# Side-chain replacements in a minibinder against a universal stress protein

A leucine on a strand of the target, a universal stress protein from Edaphobacter, met the starting 74-residue minibinder in two ways. Its backbone paired with a binder strand, while a binder loop and helix also packed against it. All structures and binding outcomes described here were predicted by computation, not measured.

Target sequence: TVVACSRTIELIEKIASEQKVNLVVAGSNGASGLKRLLLGSVAETILRKAACPVLIAGPHCHSEKHPLRSILFATDLETTGLRAAQYATALAERGRGHLTLLHVMDKNQKIRDIQSEIIEKNRQQQLGSLLPADVDLFCTPKLRLEYGPPAEVISAVAESESASLVVVGLRHRSALADHAPWSTLSHIIREVKCGVLGVRSHLP

Starting binder sequence: MPRVARARHRLPDGRIVEPTIVRDDDDEVVLLPFGDADLADALLAFAELPPPEPDPDYETVRFGGFRFRFRRRR

Co-folded model of the target and the binder:
Amino acid sequence: TVVACSRTIELIEKIASEQKVNLVVAGSNGASGLKRLLLGSVAETILRKAACPVLIAGPHCHSEKHPLRSILFATDLETTGLRAAQYATALAERGRGHLTLLHVMDKNQKIRDIQSEIIEKNRQQQLGSLLPADVDLFCTPKLRLEYGPPAEVISAVAESESASLVVVGLRHRSALADHAPWSTLSHIIREVKCGVLGVRSHLP
Amino acid sequence: MPRVARARHRLPDGRIVEPTIVRDDDDEVVLLPFGDADLADALLAFAELPPPEPDPDYETVRFGGFRFRFRRRR
Repeated sequence: TVVACSRTIELIEKIASEQKVNLVVAGSNGASGLKRLLLGSVAETILRKAACPVLIAGPHCHSEKHPLRSILFATDLETTGLRAAQYATALAERGRGHLTLLHVMDKNQKIRDIQSEIIEKNRQQQLGSLLPADVDLFCTPKLRLEYGPPAEVISAVAESESASLVVVGLRHRSALADHAPWSTLSHIIREVKCGVLGVRSHLP
Repeated sequence: MPRVARARHRLPDGRIVEPTIVRDDDDEVVLLPFGDADLADALLAFAELPPPEPDPDYETVRFGGFRFRFRRRR
């Protein structure tokens, strides 16, 4: 019920404050594993409010022996912060894994705009600028621009890259966070076979 | 009614962390108290832990390819 969910959130917030929590992991109830449960209202509230990183295990998430083997960072370049990119890069560096940076573009823009090559070059440069200059990566990161609906594209790229972790930025914790990131993020979480790490962006 | 369980877990570098798990009917949440510099270590270490031997004071929880062993709390 709504009352039960509110008590759970209050307890989580109290524990997180008291224990200086630096990572929250959320998923379906452990009694039946990851099957049949949708992302509940507690997990959604954590994604919307938590200051620290949140790792979500969706219904199709498989066991992974090397969770930093192949990291996909997906960004809209407009609302996610450099913080999420720094986390993805540091994780790839520490895990000696592959790193793919992905931005999904509107398919209709490509058709209607003779200047699409200029726009793509600018977006490619924006993606590359997210990489810290001093990072020591296992191999040259892959920078991908793809067209289509974001959740479907991100899920498809995660599959093609055999991603072991998907990293996304979460918007600032404004009282009336204006999104829609929930519906896209929920779709990604439901479809991918790995964990999804959400990293809160800094204040504007 | 949420249930709370607490665990004591040794990381590969010897540090002890005491994660807390909170459960309700639909969701299970693990709260991990370690610094940002340790996130990669935590992800790697928890994913590679062997399954614990059965113990009525501990619960095994799996999330996103990670396995956690937690002591029940009353």

That leucine was target L23. Each variant was made from the best design so far, called the template, and compared with it. Replacements always refer to the binder.

## G35Y/A40M

Binder G35, in a loop, hydrogen-bonded through its backbone to target N22, and helical A40 rested against target R94. Predicted affinity after G35Y/A40M was reduced, and the starting design remained the template. M40 additionally reached target Y87, A90 and L91, but Y35 made no steady contact. Losing the glycine may have outweighed the extra packing.

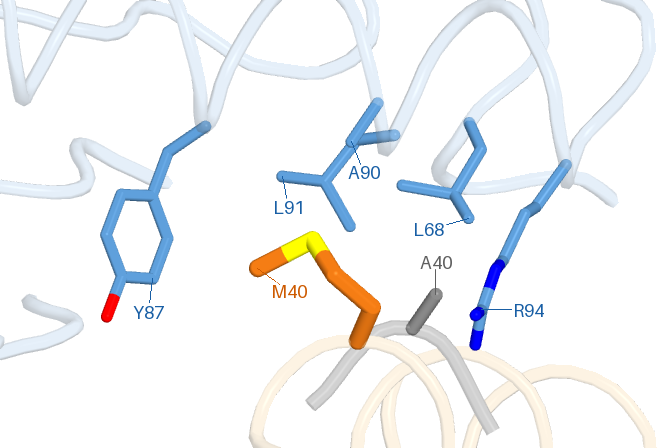
A40M near target L68, Y87, A90, L91 and R94, with the old side chain gray, the new one orange and target residues blue. Throughout, dashed lines are the polar contacts of just the one model drawn; the text counts only contacts that most of the models share.

## V29E/G35N

Binder V29, on the pairing strand, lay against target I12 and I46, while G35 bonded to target N22. Binding after V29E/G35N was predicted to fall sharply, and both were discarded. No reliable complex emerged. A charge between isoleucines was a likely cause, although G35N may have contributed.

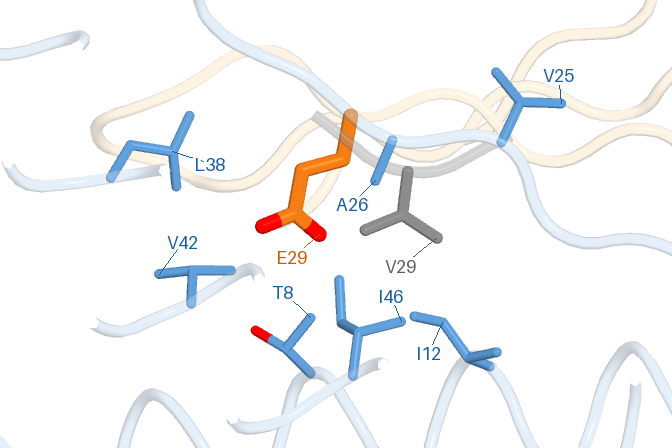
V29E among target I12, V25, V42 and I46.

## D27E/L44S

Binder D27, at the start of that strand, touched target G40 and V42 and bonded to the G40 backbone; helical L44 touched target L68. The binder with D27E/L44S was predicted to outbind the template by a wide margin and took its place. E27 kept the packing but bonded to the target V42 backbone, and S44 only grazed target L68 and R94. Binder D24, A40 and F66 gained packing against target T8, A90 and L68, respectively. The interface may have settled more closely, but neither replacement was tested alone.

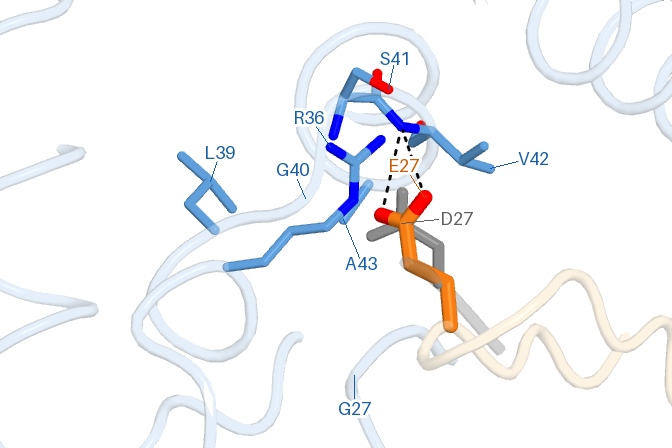
D27E beside target G40, S41 and V42.

## E28N/V29G/L32E

Binder E28 paired with the backbone of target G27, V29 touched target I12 and I46, and L32 paired with target N22 and L23 while packing against L23. E28N/V29G/L32E rendered the binder far less potent in the prediction and was dropped. The binder could not be placed with confidence, plausibly because hydrophobic packing was removed and glycine loosened the strand.

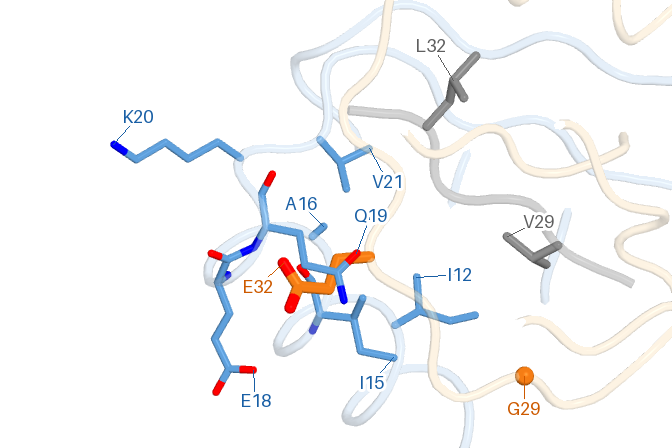
V29G and L32E laid onto the earlier design's pose, with target I12, I15, Q19 and V21.

## T20W/P33W

Binder strand residue T20 touched target I15 and bonded to target Q19; loop residue P33 skimmed target Q19 through N22. When T20W/P33W was introduced, modelled binding was greatly weakened, so the template stayed. W20 kept target I15 but lost the hydrogen bond, and W33 made only glancing contacts. Binder D24 and E27 also lost hydrogen bonds, suggesting that the bulky rings shifted the binder.

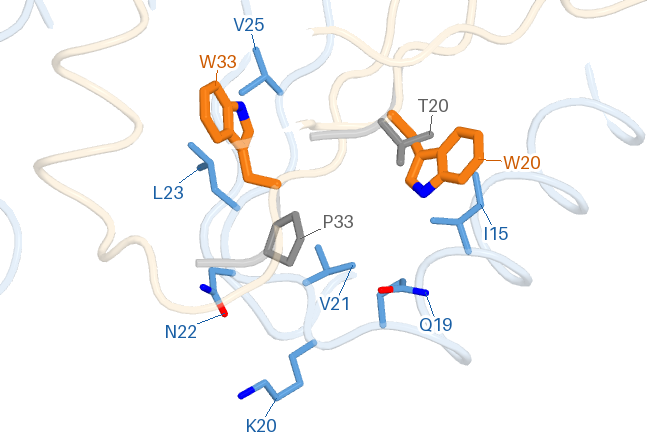
P33W and T20W with target I15, Q19, V21 and N22.

## H9N/R62E/G64A

Binder H9 had no steady contact, strand residue R62 bonded to target S63, and loop residue G64 brushed target residues including C61 and P67. This variant's predicted binding was stronger than the template's, and all three replacements were kept. E62 retained the bond and added one to the target E64 backbone, as did binder R67. N9 remained out of contact and A64 peripheral. The new bonds may have helped, though no replacement was isolated.

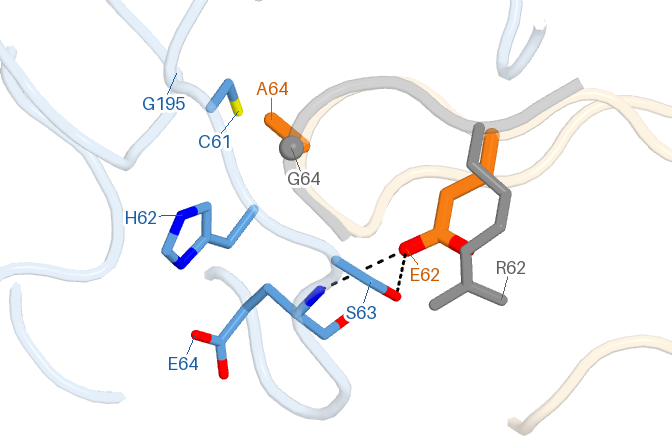
G64A and R62E near target C61, H62, S63 and E64.

## V22Q/E28Y/E62R

Binder strand residue V22 touched target I12, E28 paired with target G27, and E62 bonded to target S63 and E64. Computed affinity after V22Q/E28Y/E62R was much reduced, and the variant was set aside. Q22 moved to target L11, Y28 kept the pairing and touched target S28 and N29, and R62 formed a salt bridge with target E64. Binder E27 lost its hydrogen bond. Withdrawing a hydrophobic partner from target I12 may have cost more than these additions repaid.

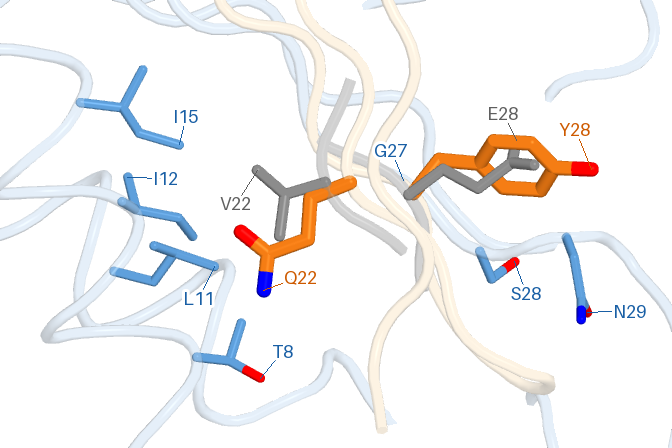
E28Y and V22Q with target L11, I12, G27, S28 and N29.

## A42V

Binder A42, in the helix, had no steady target contact. Binding after A42V was predicted to improve, and this became the template. V42 made no steady contact either; elsewhere, binder P33 gained packing against target Q19, while binder M1 and R67 lost contacts. These changes did not clearly explain the gain.

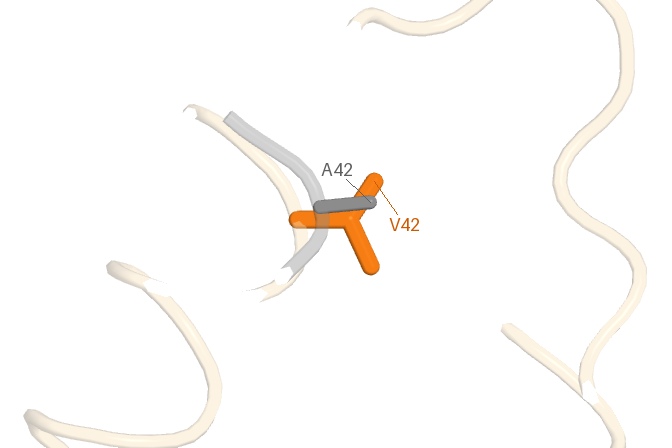
A42V, with no target residue close enough to be drawn.

## E27Y/L43A/F63W

Binder E27 contacted target G40 and V42, helical L43 touched target L23 and L91, and strand residue F63 covered target V25, A26, G27 and A57. The binder with E27Y/L43A/F63W fell far short of the template in predicted binding and was rejected. Y27 lay against target L38, L39 and V42 without the hydrogen bond, A43 scarcely reached target L91, and W63 kept only target V25 and A57. Poorer hydrophobic fit was a plausible cause.

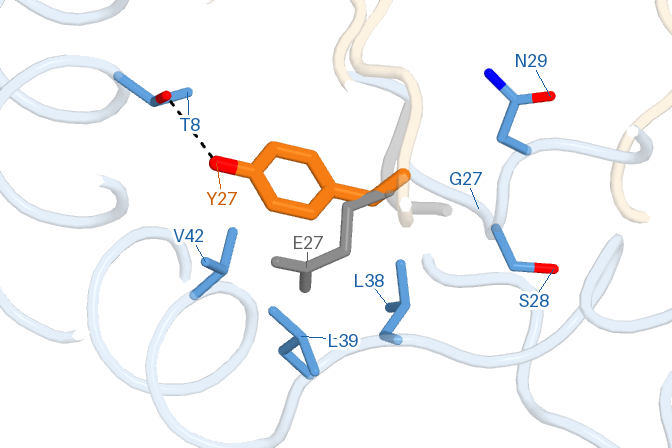
E27Y near target L38, L39 and V42.

## L32A/G35A

Binder L32 paired with target N22 and L23 and packed against the latter; G35 bonded to target N22. L32A/G35A made the binder much less potent at binding in the model, and neither was kept. A32 retained the same contacts with a smaller side chain, while A35 lost the bond. The loop may need a conformation that favors glycine, and alanine probably buried less of target L23.

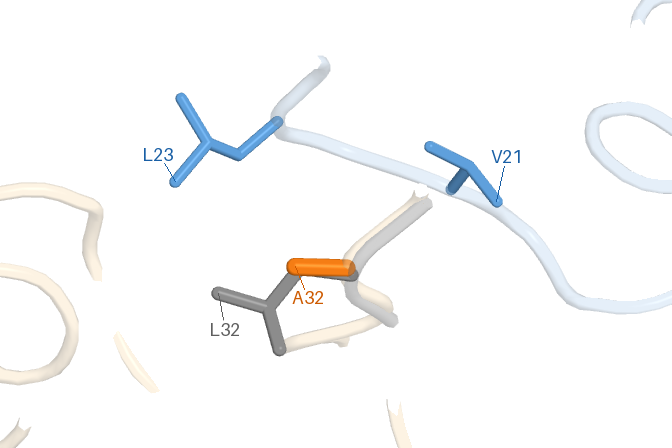
L32A beside target V21 and L23.

## P2S/E27S

Binder P2, near the chain's start, touched target L11, and E27 contacted target G40 and V42. When P2S/E27S was introduced, predicted binding was essentially unchanged, and the template was retained. S2 bonded to target T8, whereas S27 only brushed target T8 and V42. The glutamate's contacts thus seemed dispensable, unless the new bond compensated.

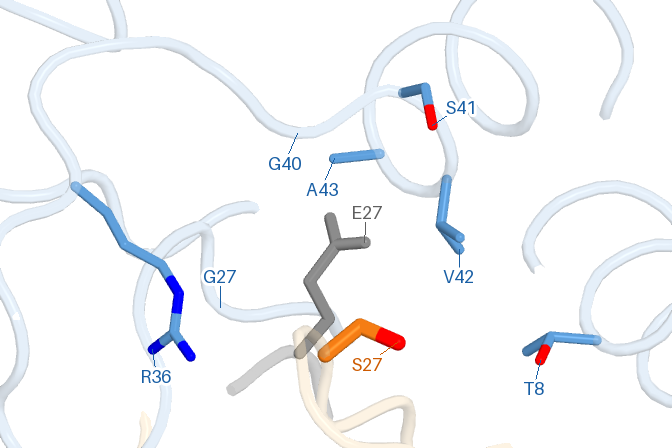
E27S with target T8, G40 and V42.

## P2M

Binder P2, resting on target L11, was next replaced alone. The P2M variant's computed binding was on par with the template's, and proline stayed. M2 touched target T8 as well as L11, but packing from a presumably mobile terminus may be worth little.

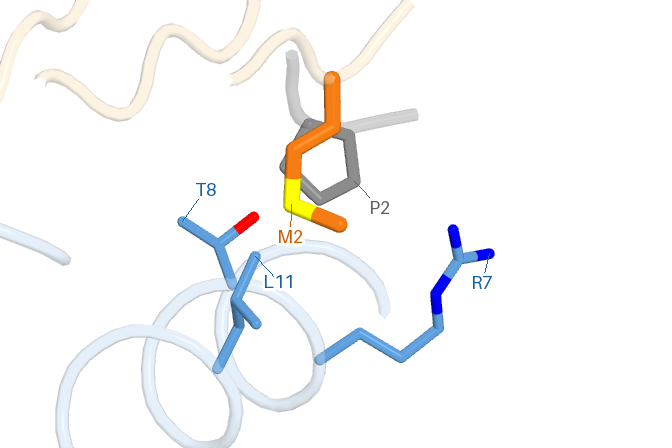
P2M beside target R7, T8 and L11.

## V29N/E62M/F63Y

Binder V29 touched target I12 and I46, E62 bonded to target S63 and E64, and F63 covered target V25 through G27 and A57. Predicted affinity after V29N/E62M/F63Y dropped steeply, and none was carried forward. N29 lost target I46, M62 lost the hydrogen bonds, and Y63 lost target A26 and A57. Polar groups at binder positions 29 and 63 probably suited these nonpolar surfaces poorly.

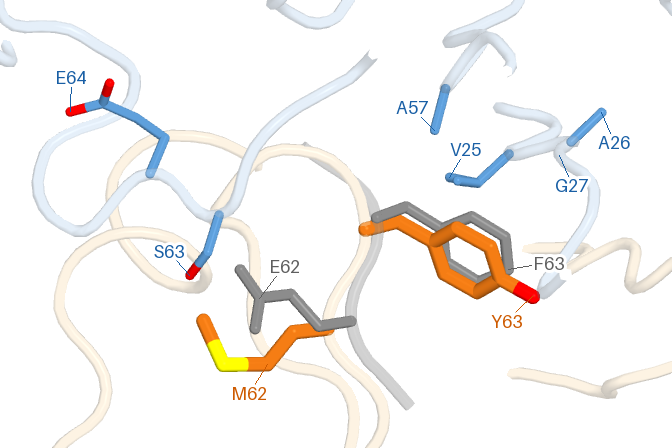
F63Y and E62M with target V25, A26, G27, A57, S63 and E64.

## R6Y/A47P/F66Q

Binder R6 grazed target Q19, helical A47 touched target P67 and L68, and strand residue F66 touched those and target L55. Modelled binding after R6Y/A47P/F66Q was greatly reduced, leaving the template in place. Y6 remained marginal, while P47 and Q66 had no steady contacts. Uncovering this hydrophobic patch likely hurt, and proline may have disturbed the helix.

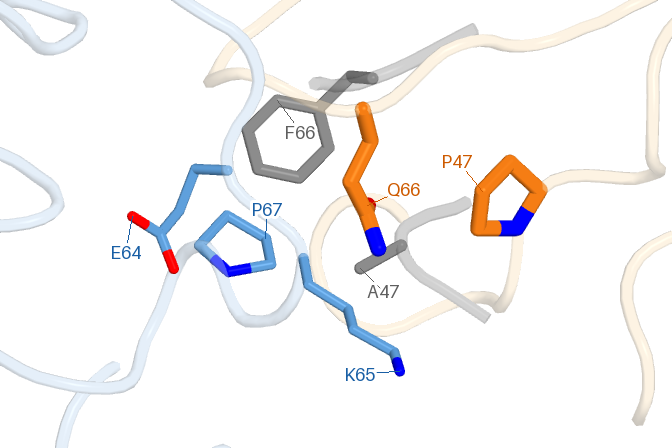
A47P and F66Q near target E64, K65 and P67, with the old binder laid onto the new pose.

## L31F/F34L

Binder L31, on the pairing strand, sat among target I12, I15, V21 and V24; loop residue F34 touched target N22 and L23. The binder with L31F/F34L was predicted to underperform the template and was not adopted. F31 added target A16, while L34 kept its backbone bond to target N22 but lost L23. Binder T20 also lost target I15. Either crowding in the pocket or lost loop packing could have been responsible.

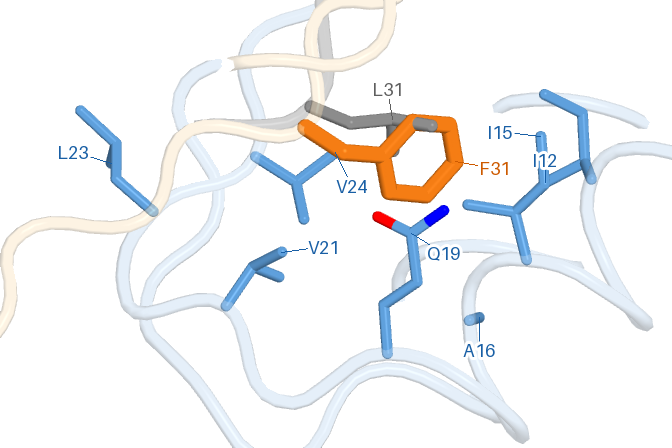
L31F among target I12, I15, A16, V21 and V24.

## L31D

Binder L31, in the pocket of target I12, I15, V21 and V24, was then changed alone. L31D rendered the binder far less potent in predicted binding, so leucine stayed. No dependable binding arrangement was found, most likely because burying a carboxylate there would strip away its water without supplying polar partners.

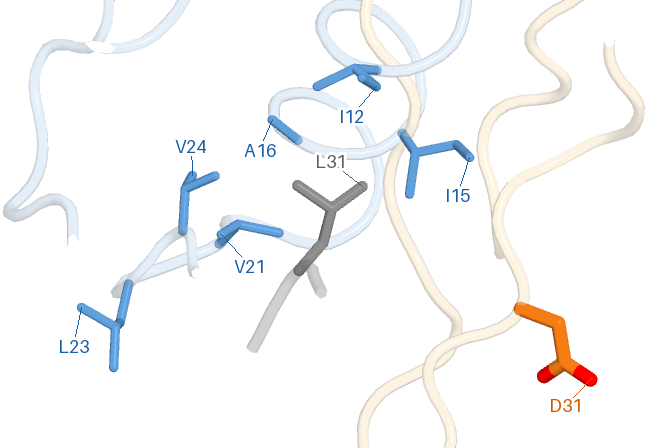
L31D laid onto the earlier design's pose, among target I12, I15, V21 and V24.

## E28D/S44A/A47P

Binder E28 paired with target G27, S44 skimmed target L68 and R94, and A47 touched target P67 and L68. When E28D/S44A/A47P was introduced, computed binding was weakened, and the template stood. D28 kept the pairing and touched target N29, A44 packed against target R94, and P47 lost target L68. Proline in the helix was again a suspect, though never isolated.

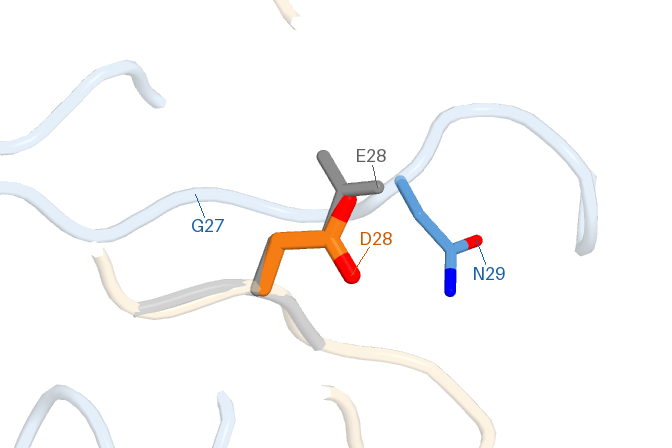
E28D beside target G27 and N29.

## The final design and what the target wants

The best design combined H9N/D27E/A42V/L44S/R62E/G64A. It was predicted to bind far better than the start, with a confidently modelled interface.

Final binder sequence: MPRVARARNRLPDGRIVEPTIVRDDDEEVVLLPFGDADLADVLSAFAELPPPEPDPDYETVEFAGFRFRFRRRR

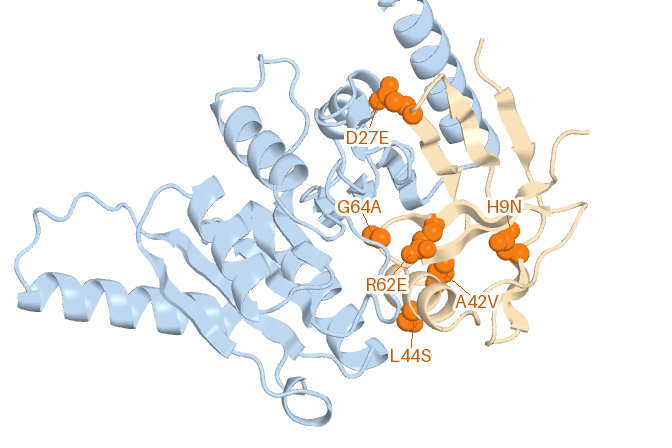
The final complex, with the target pale blue, the binder pale orange and side chains that differ from the start as orange spheres.

The predictions favored a binder strand whose positions 28, 30 and 32 paired with the target backbone between N22 and G27, with aliphatic V29 and L31, supported by V22, covering the surface around target I12. They favored binder L32, F34, L39 and L43 around target L23, phenylalanines at 63 and 66 against target A57 and L55, glycine at 35 and alanine at 47. Among polar contacts, binder T20 bonded to target Q19, E62 to target S63 and E64, and acidic D38 and D41, never varied, met target R94. Binder positions 2 and 27 tolerated some change.

The predictions argued most directly against a charge at binder position 31. On the less certain evidence of combined replacements, they also disfavored polar side chains at 22, 29 and 66, larger rings at 63, tryptophans at 20 and 33, alanine at 32 or 43, loss of G35, and proline at 47.